The binder covers a largely helical surface of a DUF4806 domain-containing protein from the melanogaster group, where nonpolar side chains lie among charged ones. All structures and outcomes here are model predictions, so experiments might show different effects.

Target sequence: MEKRSERIRQRLRAAQLEENTKQAASNMALVNKVLLGGKAKNVPEDEAFPVSSDKDLVALELKISESEESKKRYIKAVTKLLKRNNLSKTIKSVMAEQLLCAYNISGRNGRKALKSFPQFFSVLIDCIGSLVGQQAAERALSHALGCVKNNANKKKKKTM

Starting minibinder, 64 residues: MSRLDRELRRLRAQFGSEEEMYAYVMAAFRALREFQEREGAPPEERRRMLRAFRIVAERFLNLQ

The two are predicted to dock like this:
């Protein structure tokens, strides 16, 4: 009896999630029609950085994905941030240190994957590639992430 | 409160964590992109839908 009731609840939950996804897509079209006369202004690209939370990463991915023009603007902004110094220092201007420590490229060893944000990852690789060569870009990013994590471990001590 | 806000509140209540909410948004976005490719949507229509999705997603995640 309890097992049958739980299966029914799980099916209702799944059906509700599917309907809510369809409703979200429908509401997006309605919101877009309303906002064609609206003025929800995009935040300037340099105010988006450094990205400090998973929520901000999701929002950034959607902004980059909106158009090729948007992606080009973010490539310009990120390149300016990354070229000021070596990558292990400048990457913290793009993503906050605690966020960098939670991620790696592929999501191994209990960390989250930067590749889960394919457009943001593409922006990073394009920008780093313009500085160190496209063939070396992913390795350079991985190395910079490692440097950030090592430095964060040194700072982790609490004063007593 | 708007009809959209009521539905977003109901949707949020179905998740036990912010991580589940983020994963849901990314999965829904991926489904939208795949639908647009299957239908061969014109670039301008694709951009309008992606912008609409972003606005709703940001509201769902309380990023306004």
């Amino acid at each position: 009896m309890e097992k049958r009731s739980e299966r029914i609840r799980q099916r209702l939950r799944a059906a509700q999630l599917e309907e809510n996804t369809k409703q979200a897509a429908s509401n997006m079209a309605l919101v877009n029609k309303v906002l064609l006369g609206g003025k929800a202004k995009n935040v300037p690209e340099d105010e988006a950085f450094p990205v400090s939370s998973d929520k901000d990463l999701v929002a950034l991915e959607l902004k980059i994905s909106e158009s090729e023009e948007s992606k080009k603007r973010y490539i310009k902004a990120v390149t300016k941030l990354l070229k000021r110094n070596n990558l292990s220092k400048t990457i913290k201007s793009v993503m906050a240190e605690q966020l960098l420590c939670a991620y790696n490229i592929s999501g191994r060893n209990g960390r989250k994957a930067l590749k889960s944000f394919p457009q943001f990852f593409s922006v990073l690789i394009d920008c780093i590639g313009s500085l160190v060569g496209q063939q070396a870009a992913e390795r350079a990013l991985s190395h910079a992430l490692g440097c950030v994590k090592n430095n964060a471990n040194k700072k982790k001590k609490k004063t007593m | 409160m708007s009809r959209l806000d009521r539905e977003l509140r109901r949707l949020r209540a179905q998740f036990g964590s912010e991580e589940e909410m983020y994963a849901y948004v990314m999965a829904a976005f991926r489904a939208l992109r795949e639908f647009q490719e299957r239908e061969g949507a014109p670039p301008e229509e694709r951009r309008r839908m992606l912008r609409a999705f972003r606005i709703v997603a940001e509201r769902f995640l309380n990023l306004q």

Initially, binder helices 2 and 3 cover target V58 and L62, flanked by target K55 and E66. Helix 3 also reaches target M28, V31 and L35. Each variant is compared with the reference, the best design so far.

Q14Y replaces a helix 1 glutamine that has no lasting target contact. The predicted effect on binding is essentially null, and the reference stands. The tyrosine also stays off the target, although binder E58 gains contact with target A59, and binder N62 with target K55.

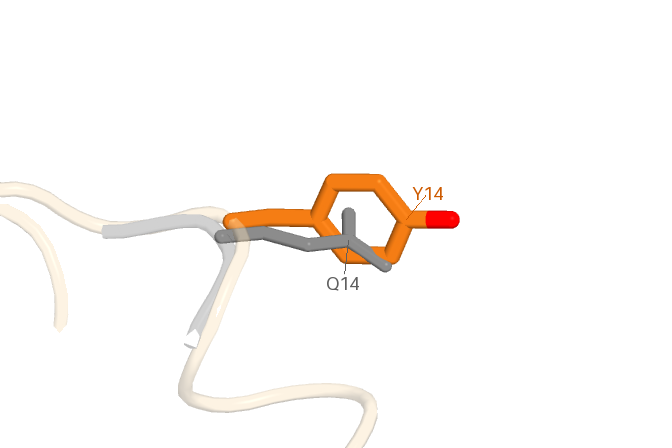
Q14Y, with the old binder overlaid on the new pose and no target residue near enough to draw; close-ups show old side chains gray, new ones orange and target residues blue. Only one of the repeated predictions is pictured each time, with dashes for its possible hydrogen bonds; a bond that most other predictions lack is treated as absent in the text.

V25Y and L63F enlarge binder residues that touch target V58 and K55, respectively. Predicted binding moves downward, and neither is kept. No reliable pose emerges; crowding by the tyrosine is possible, but the two effects cannot be separated.

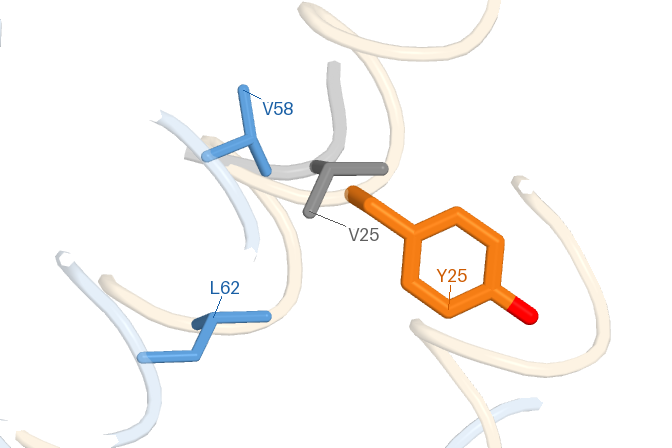
V25Y beside target V58 and L62.

In helix 2, A27E replaces an alanine without stable contacts, and F29H a ring lying against target L62 and S65. With both, engagement is expected to be greatly enhanced, and this variant becomes the reference. The binder shifts, its histidine retaining target L62 and its glutamate finding no steady partner. A smaller, more polar ring may suit this edge of the nonpolar patch, though either mutation could be responsible.

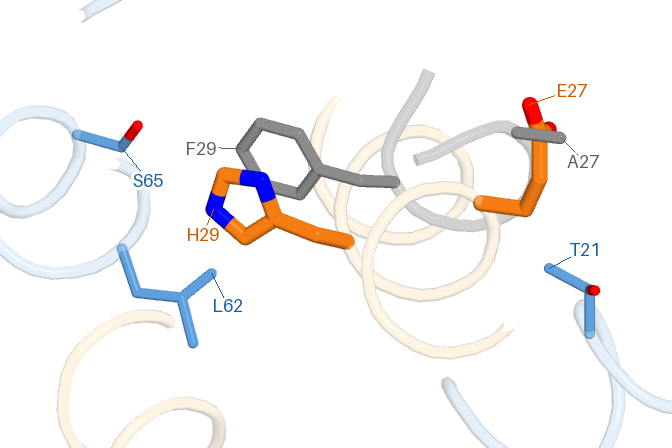
F29H and A27E with target T21, L62 and S65.

M49F, A52G, R54E and A57V alter helix 3. Binder R54 touches target L62 and K63, hydrogen-bonds to target N42 and forms a salt bridge with target E66; the other three make little or no contact. The modelled interaction suffers severely, and the set is dropped. No dependable pose remains. Glutamate plausibly repels target E66, while glycine may weaken the helix.

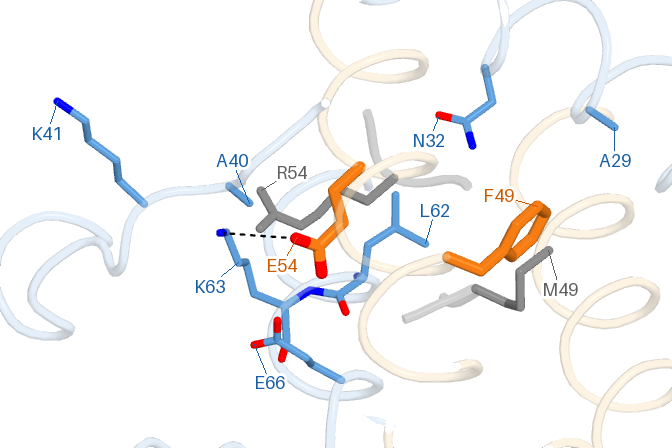
R54E and M49F with target residues including L62, K63 and E66.

The next variant combines R54E with H29K, F53Y and L61Y. Binder H29 and F53 both touch target L62, and binder L61 lies against target K55 and V58. It is predicted to bind far less avidly than the reference and is discarded. Its placement is uncertain, but it repeats the charge reversal and adds polar groups around a nonpolar patch, either of which could hurt.

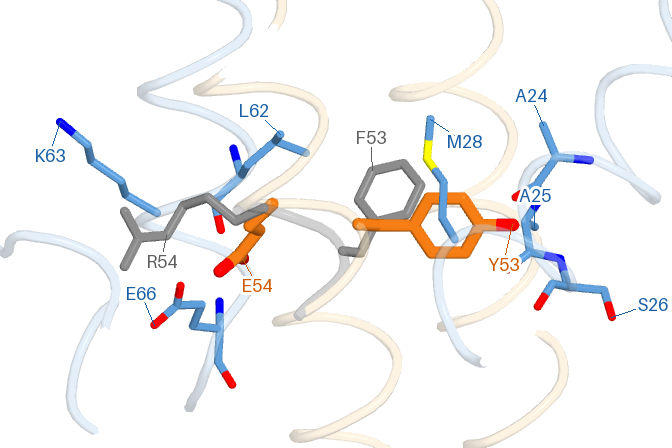
F53Y and R54E overlaid on the earlier pose, with target residues including M28, L62 and E66.

I55D puts a charge where a helix 3 isoleucine touches target A40. The computed effect is unfavorable, so isoleucine stays. In a shifted pose, the aspartate meets target G38, K39 and A40 and hydrogen-bonds to the A40 backbone, while binder R54 bonds to the backbone of target K41. These gains may not repay the cost of stripping water from a carboxylate.

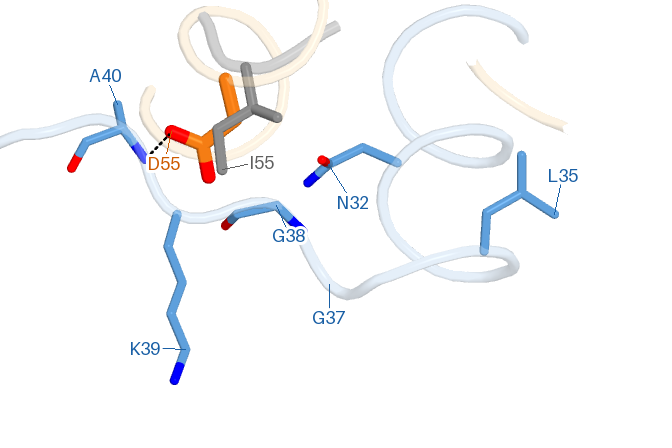
I55D with target residues including L35, G38, K39 and A40.

L4I and Y24R, at binder positions without steady contacts, accompany R47K and L61F. Binder R47 touches target S67, and binder L61 touches target K55 and V58. Predicted binding turns sharply downward, and the reference holds. The complex is poorly defined; phenylalanine may fit the leucine's site badly, but no single cause is established.

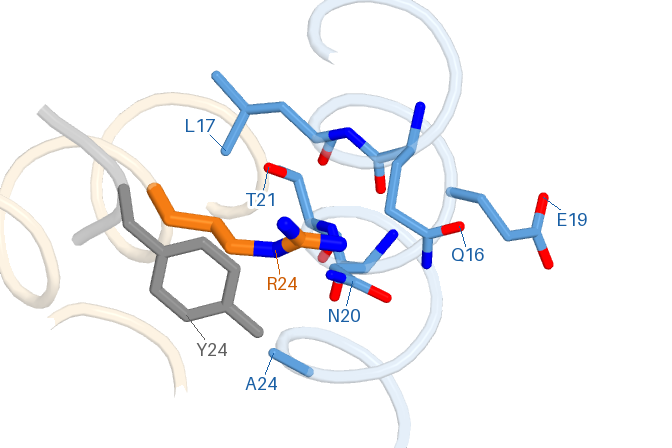
Y24R overlaid on the earlier pose, with target residues including L17, N20 and T21.

M26L changes a helix 2 methionine that contacts target V58, E61 and F117. If the binder takes on this mutation, its predicted engagement is enhanced, and M26L is carried forward. Leucine keeps target V58 and F117 but leaves E61, and the pose adjusts so that binder R33 hydrogen-bonds to the backbone of target S65. A less flexible hydrophobic side chain probably suits this nonpolar site.

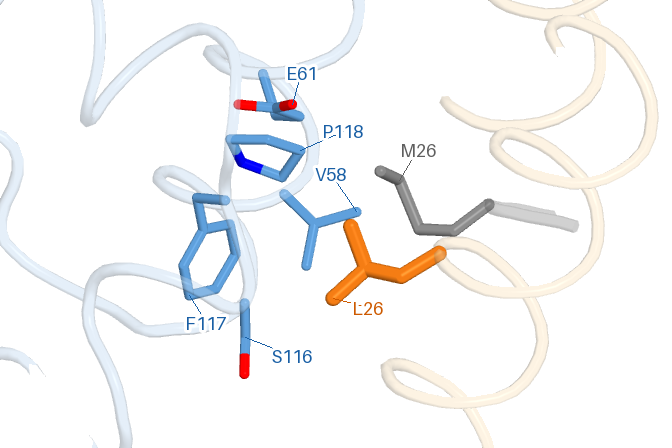
M26L with target residues including V58, E61 and F117.

P42L replaces a binder loop proline with no stable contact, and L50F a helix 3 leucine resting on target E66. The predicted interaction suffers greatly, and both are rejected. Without a trustworthy pose, altered loop geometry and an oversized ring both remain possible causes.

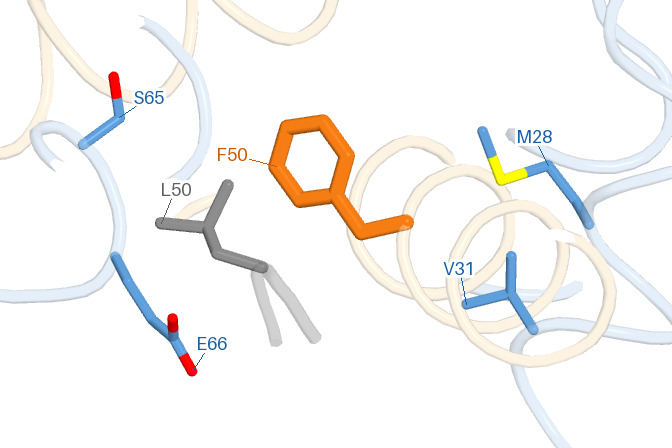
L50F overlaid on the earlier pose, with target M28, V31, S65 and E66.

L61D alone replaces the binder leucine lying against target K55 and V58. This variant is expected to bind much less avidly than the reference, so leucine remains. No convincing pose forms despite the prospect of pairing with lysine, suggesting that the site needs nonpolar contact with the valine and the lysine's hydrocarbon stem.

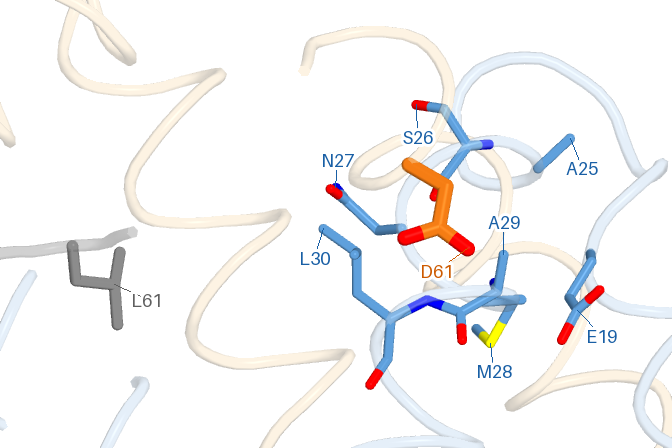
L61D overlaid on the earlier pose, with target residues including N27, M28 and L30.

L26K introduces a charge where binder leucine meets target V58 and F117. Its modelled effect on binding is unfavorable, and it is not retained. Lysine keeps both contacts and hydrogen-bonds to target S116, while the shifted binder picks up target L17, A25 and M28. Placing a charge beside nonpolar residues probably costs more than these additions return.

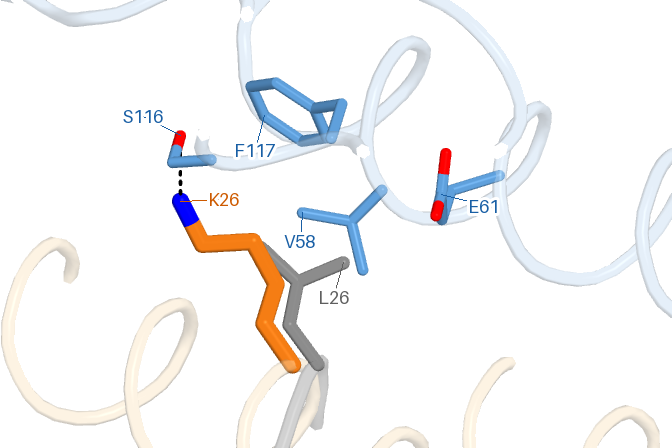
L26K with target V58, E61, S116 and F117.

E18D, Y22M, A28T and E58M come together. Binder Y22 contacts target D54, K55 and V58, binder E58 grazes target A59 and K63, and the other two lack steady partners. Predicted binding moves upward, making this the reference. In the adjusted pose, binder D18 forms a salt bridge with target K55, binder M22 keeps the tyrosine's partners, and binder M58 covers target V58 and A59. Target K55 trades a hydrogen bond with binder N62 for one with the binder L61 backbone, and binder R33 loses its bond to the target S65 backbone. Charge pairing and added nonpolar contact may both contribute.

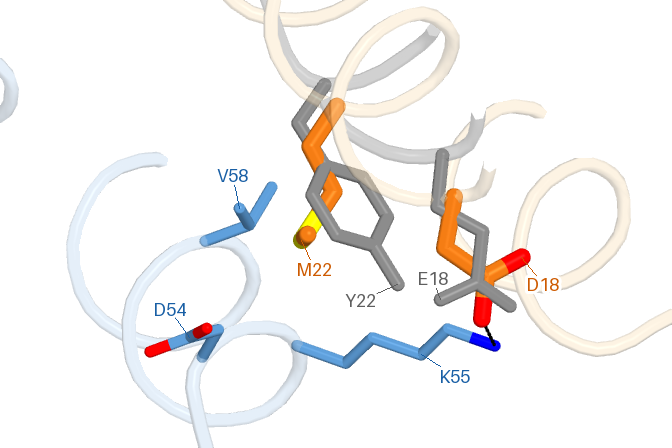
Y22M and E18D with target D54, K55 and V58.

D18E, L26M, T28A and M58E restore starting residues. Beforehand, binder D18 pairs with target K55, L26 touches target F117, T28 brushes target N27, and M58 covers target V58 and A59. With these reversions, engagement is predicted to be impaired, and the reference stays. The pose shifts, and binder E18 preserves the salt bridge, M26 adds target V58 and E61, and E58 loses target V58. The result agrees with the earlier preference for leucine at binder position 26, although position 58 may also matter.

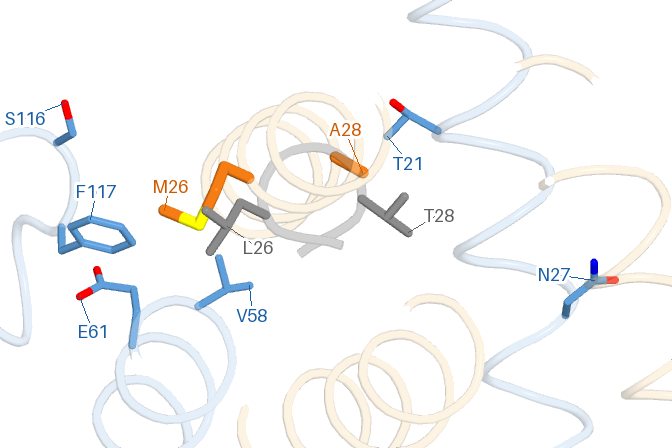
L26M and T28A with target residues including T21, N27, V58 and F117.

R33M, R48L, F53M and R54I remove three arginines and a ring. Binder R33 contacts target S65 and Q119, F53 touches target L62, R54 pairs with target E66, and R48 has no regular partner. The computed interaction suffers heavily, and none is kept. The binder has no settled placement, possibly reflecting the loss of both polar anchoring and aromatic packing.

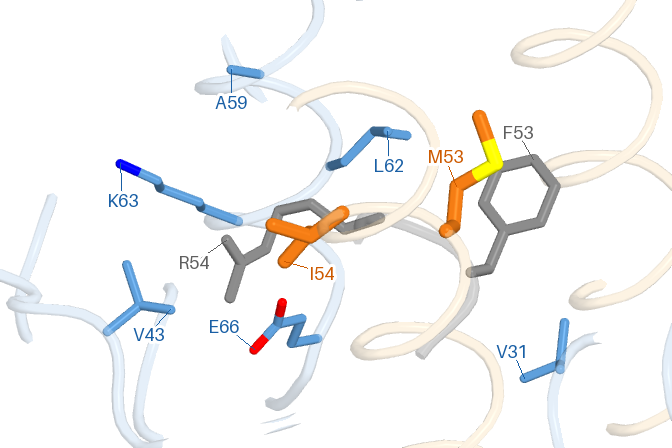
R54I and F53M overlaid on the earlier pose, with target residues including L62, K63 and E66.

E27D shortens a binder glutamate that now hydrogen-bonds to target N20, while R38H replaces an arginine in marginal contact with target T21. The variant is predicted to bind far less avidly and is set aside. No reliable pose results. Aspartate may fall short of its partner or weaken helix 2, but these sparse contacts do not explain so large a loss.

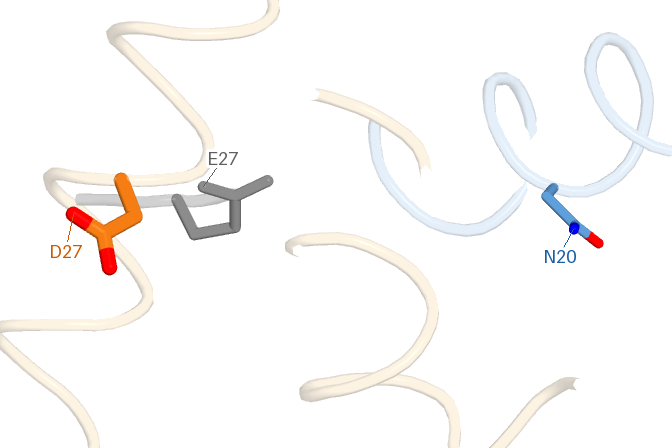
E27D beside target N20.

L4V, F35R, R51Y and F53I change binder residues touching target L30, M28, E66 and L62, respectively; the arginine also forms a salt bridge with target E45. The predicted effect is strongly unfavorable, and the reference is unchanged. With the pose unresolved, lost charge pairing and poorer nonpolar packing are both plausible causes.

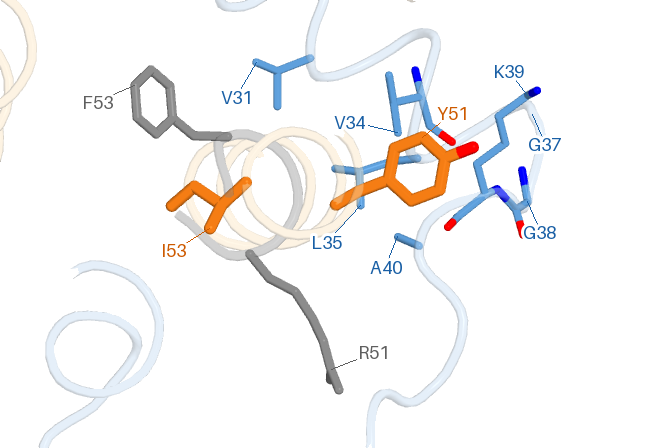
R51Y and F53I overlaid on the earlier pose, with target residues including V31, L35 and A40.

N62G removes a binder side chain that only skims target K55. Predicted binding moves in neither direction appreciably, and asparagine is retained. Glycine makes no lasting contact, suggesting that this position contributes little.

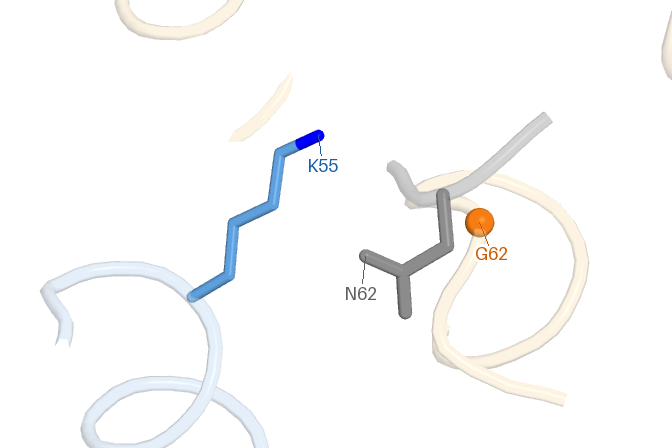
N62G beside target K55.

The best design carries E18D, Y22M, M26L, A27E, A28T, F29H and E58M. It has a confidently modelled interface and is predicted to bind far better than the start.

Final sequence: MSRLDRELRRLRAQFGSDEEMMAYVLETHRALREFQEREGAPPEERRRMLRAFRIVAMRFLNLQ

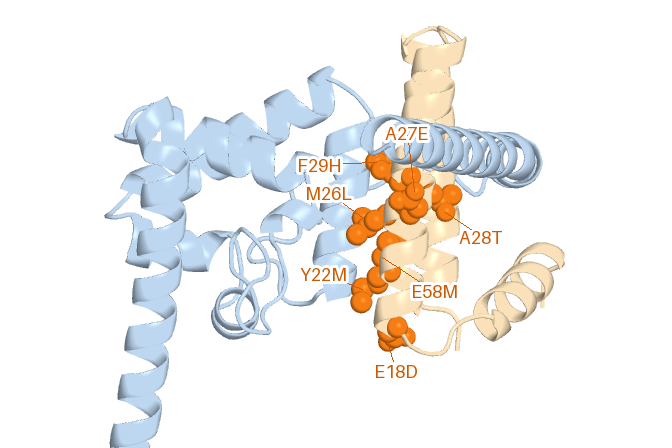
The final complex, with the target pale blue, the binder pale orange and side chains that differ from the start as orange spheres.

The predictions favor a binder that covers target V58, L62 and F117 with largely nonpolar side chains. Single mutations support leucine over methionine or lysine at binder position 26, leucine over aspartate at 61, and isoleucine over aspartate at 55, which faces target V34 and A40. Grouped mutations give less specific support to binder M22 and M58 around target V58, and binder H29 and F53 against target L62.

Around this core, the favored design pairs binder D18 with target K55, binder R51 with target E45 and binder R54 with target E66, while binder E27 and R33 hydrogen-bond to target N20 and S65. None of these pairings is tested alone. The predictions disfavor the charges tried at binder positions 26, 55 and 61, even where they add hydrogen bonds, as well as every tested combination that replaces binder F53 or R54.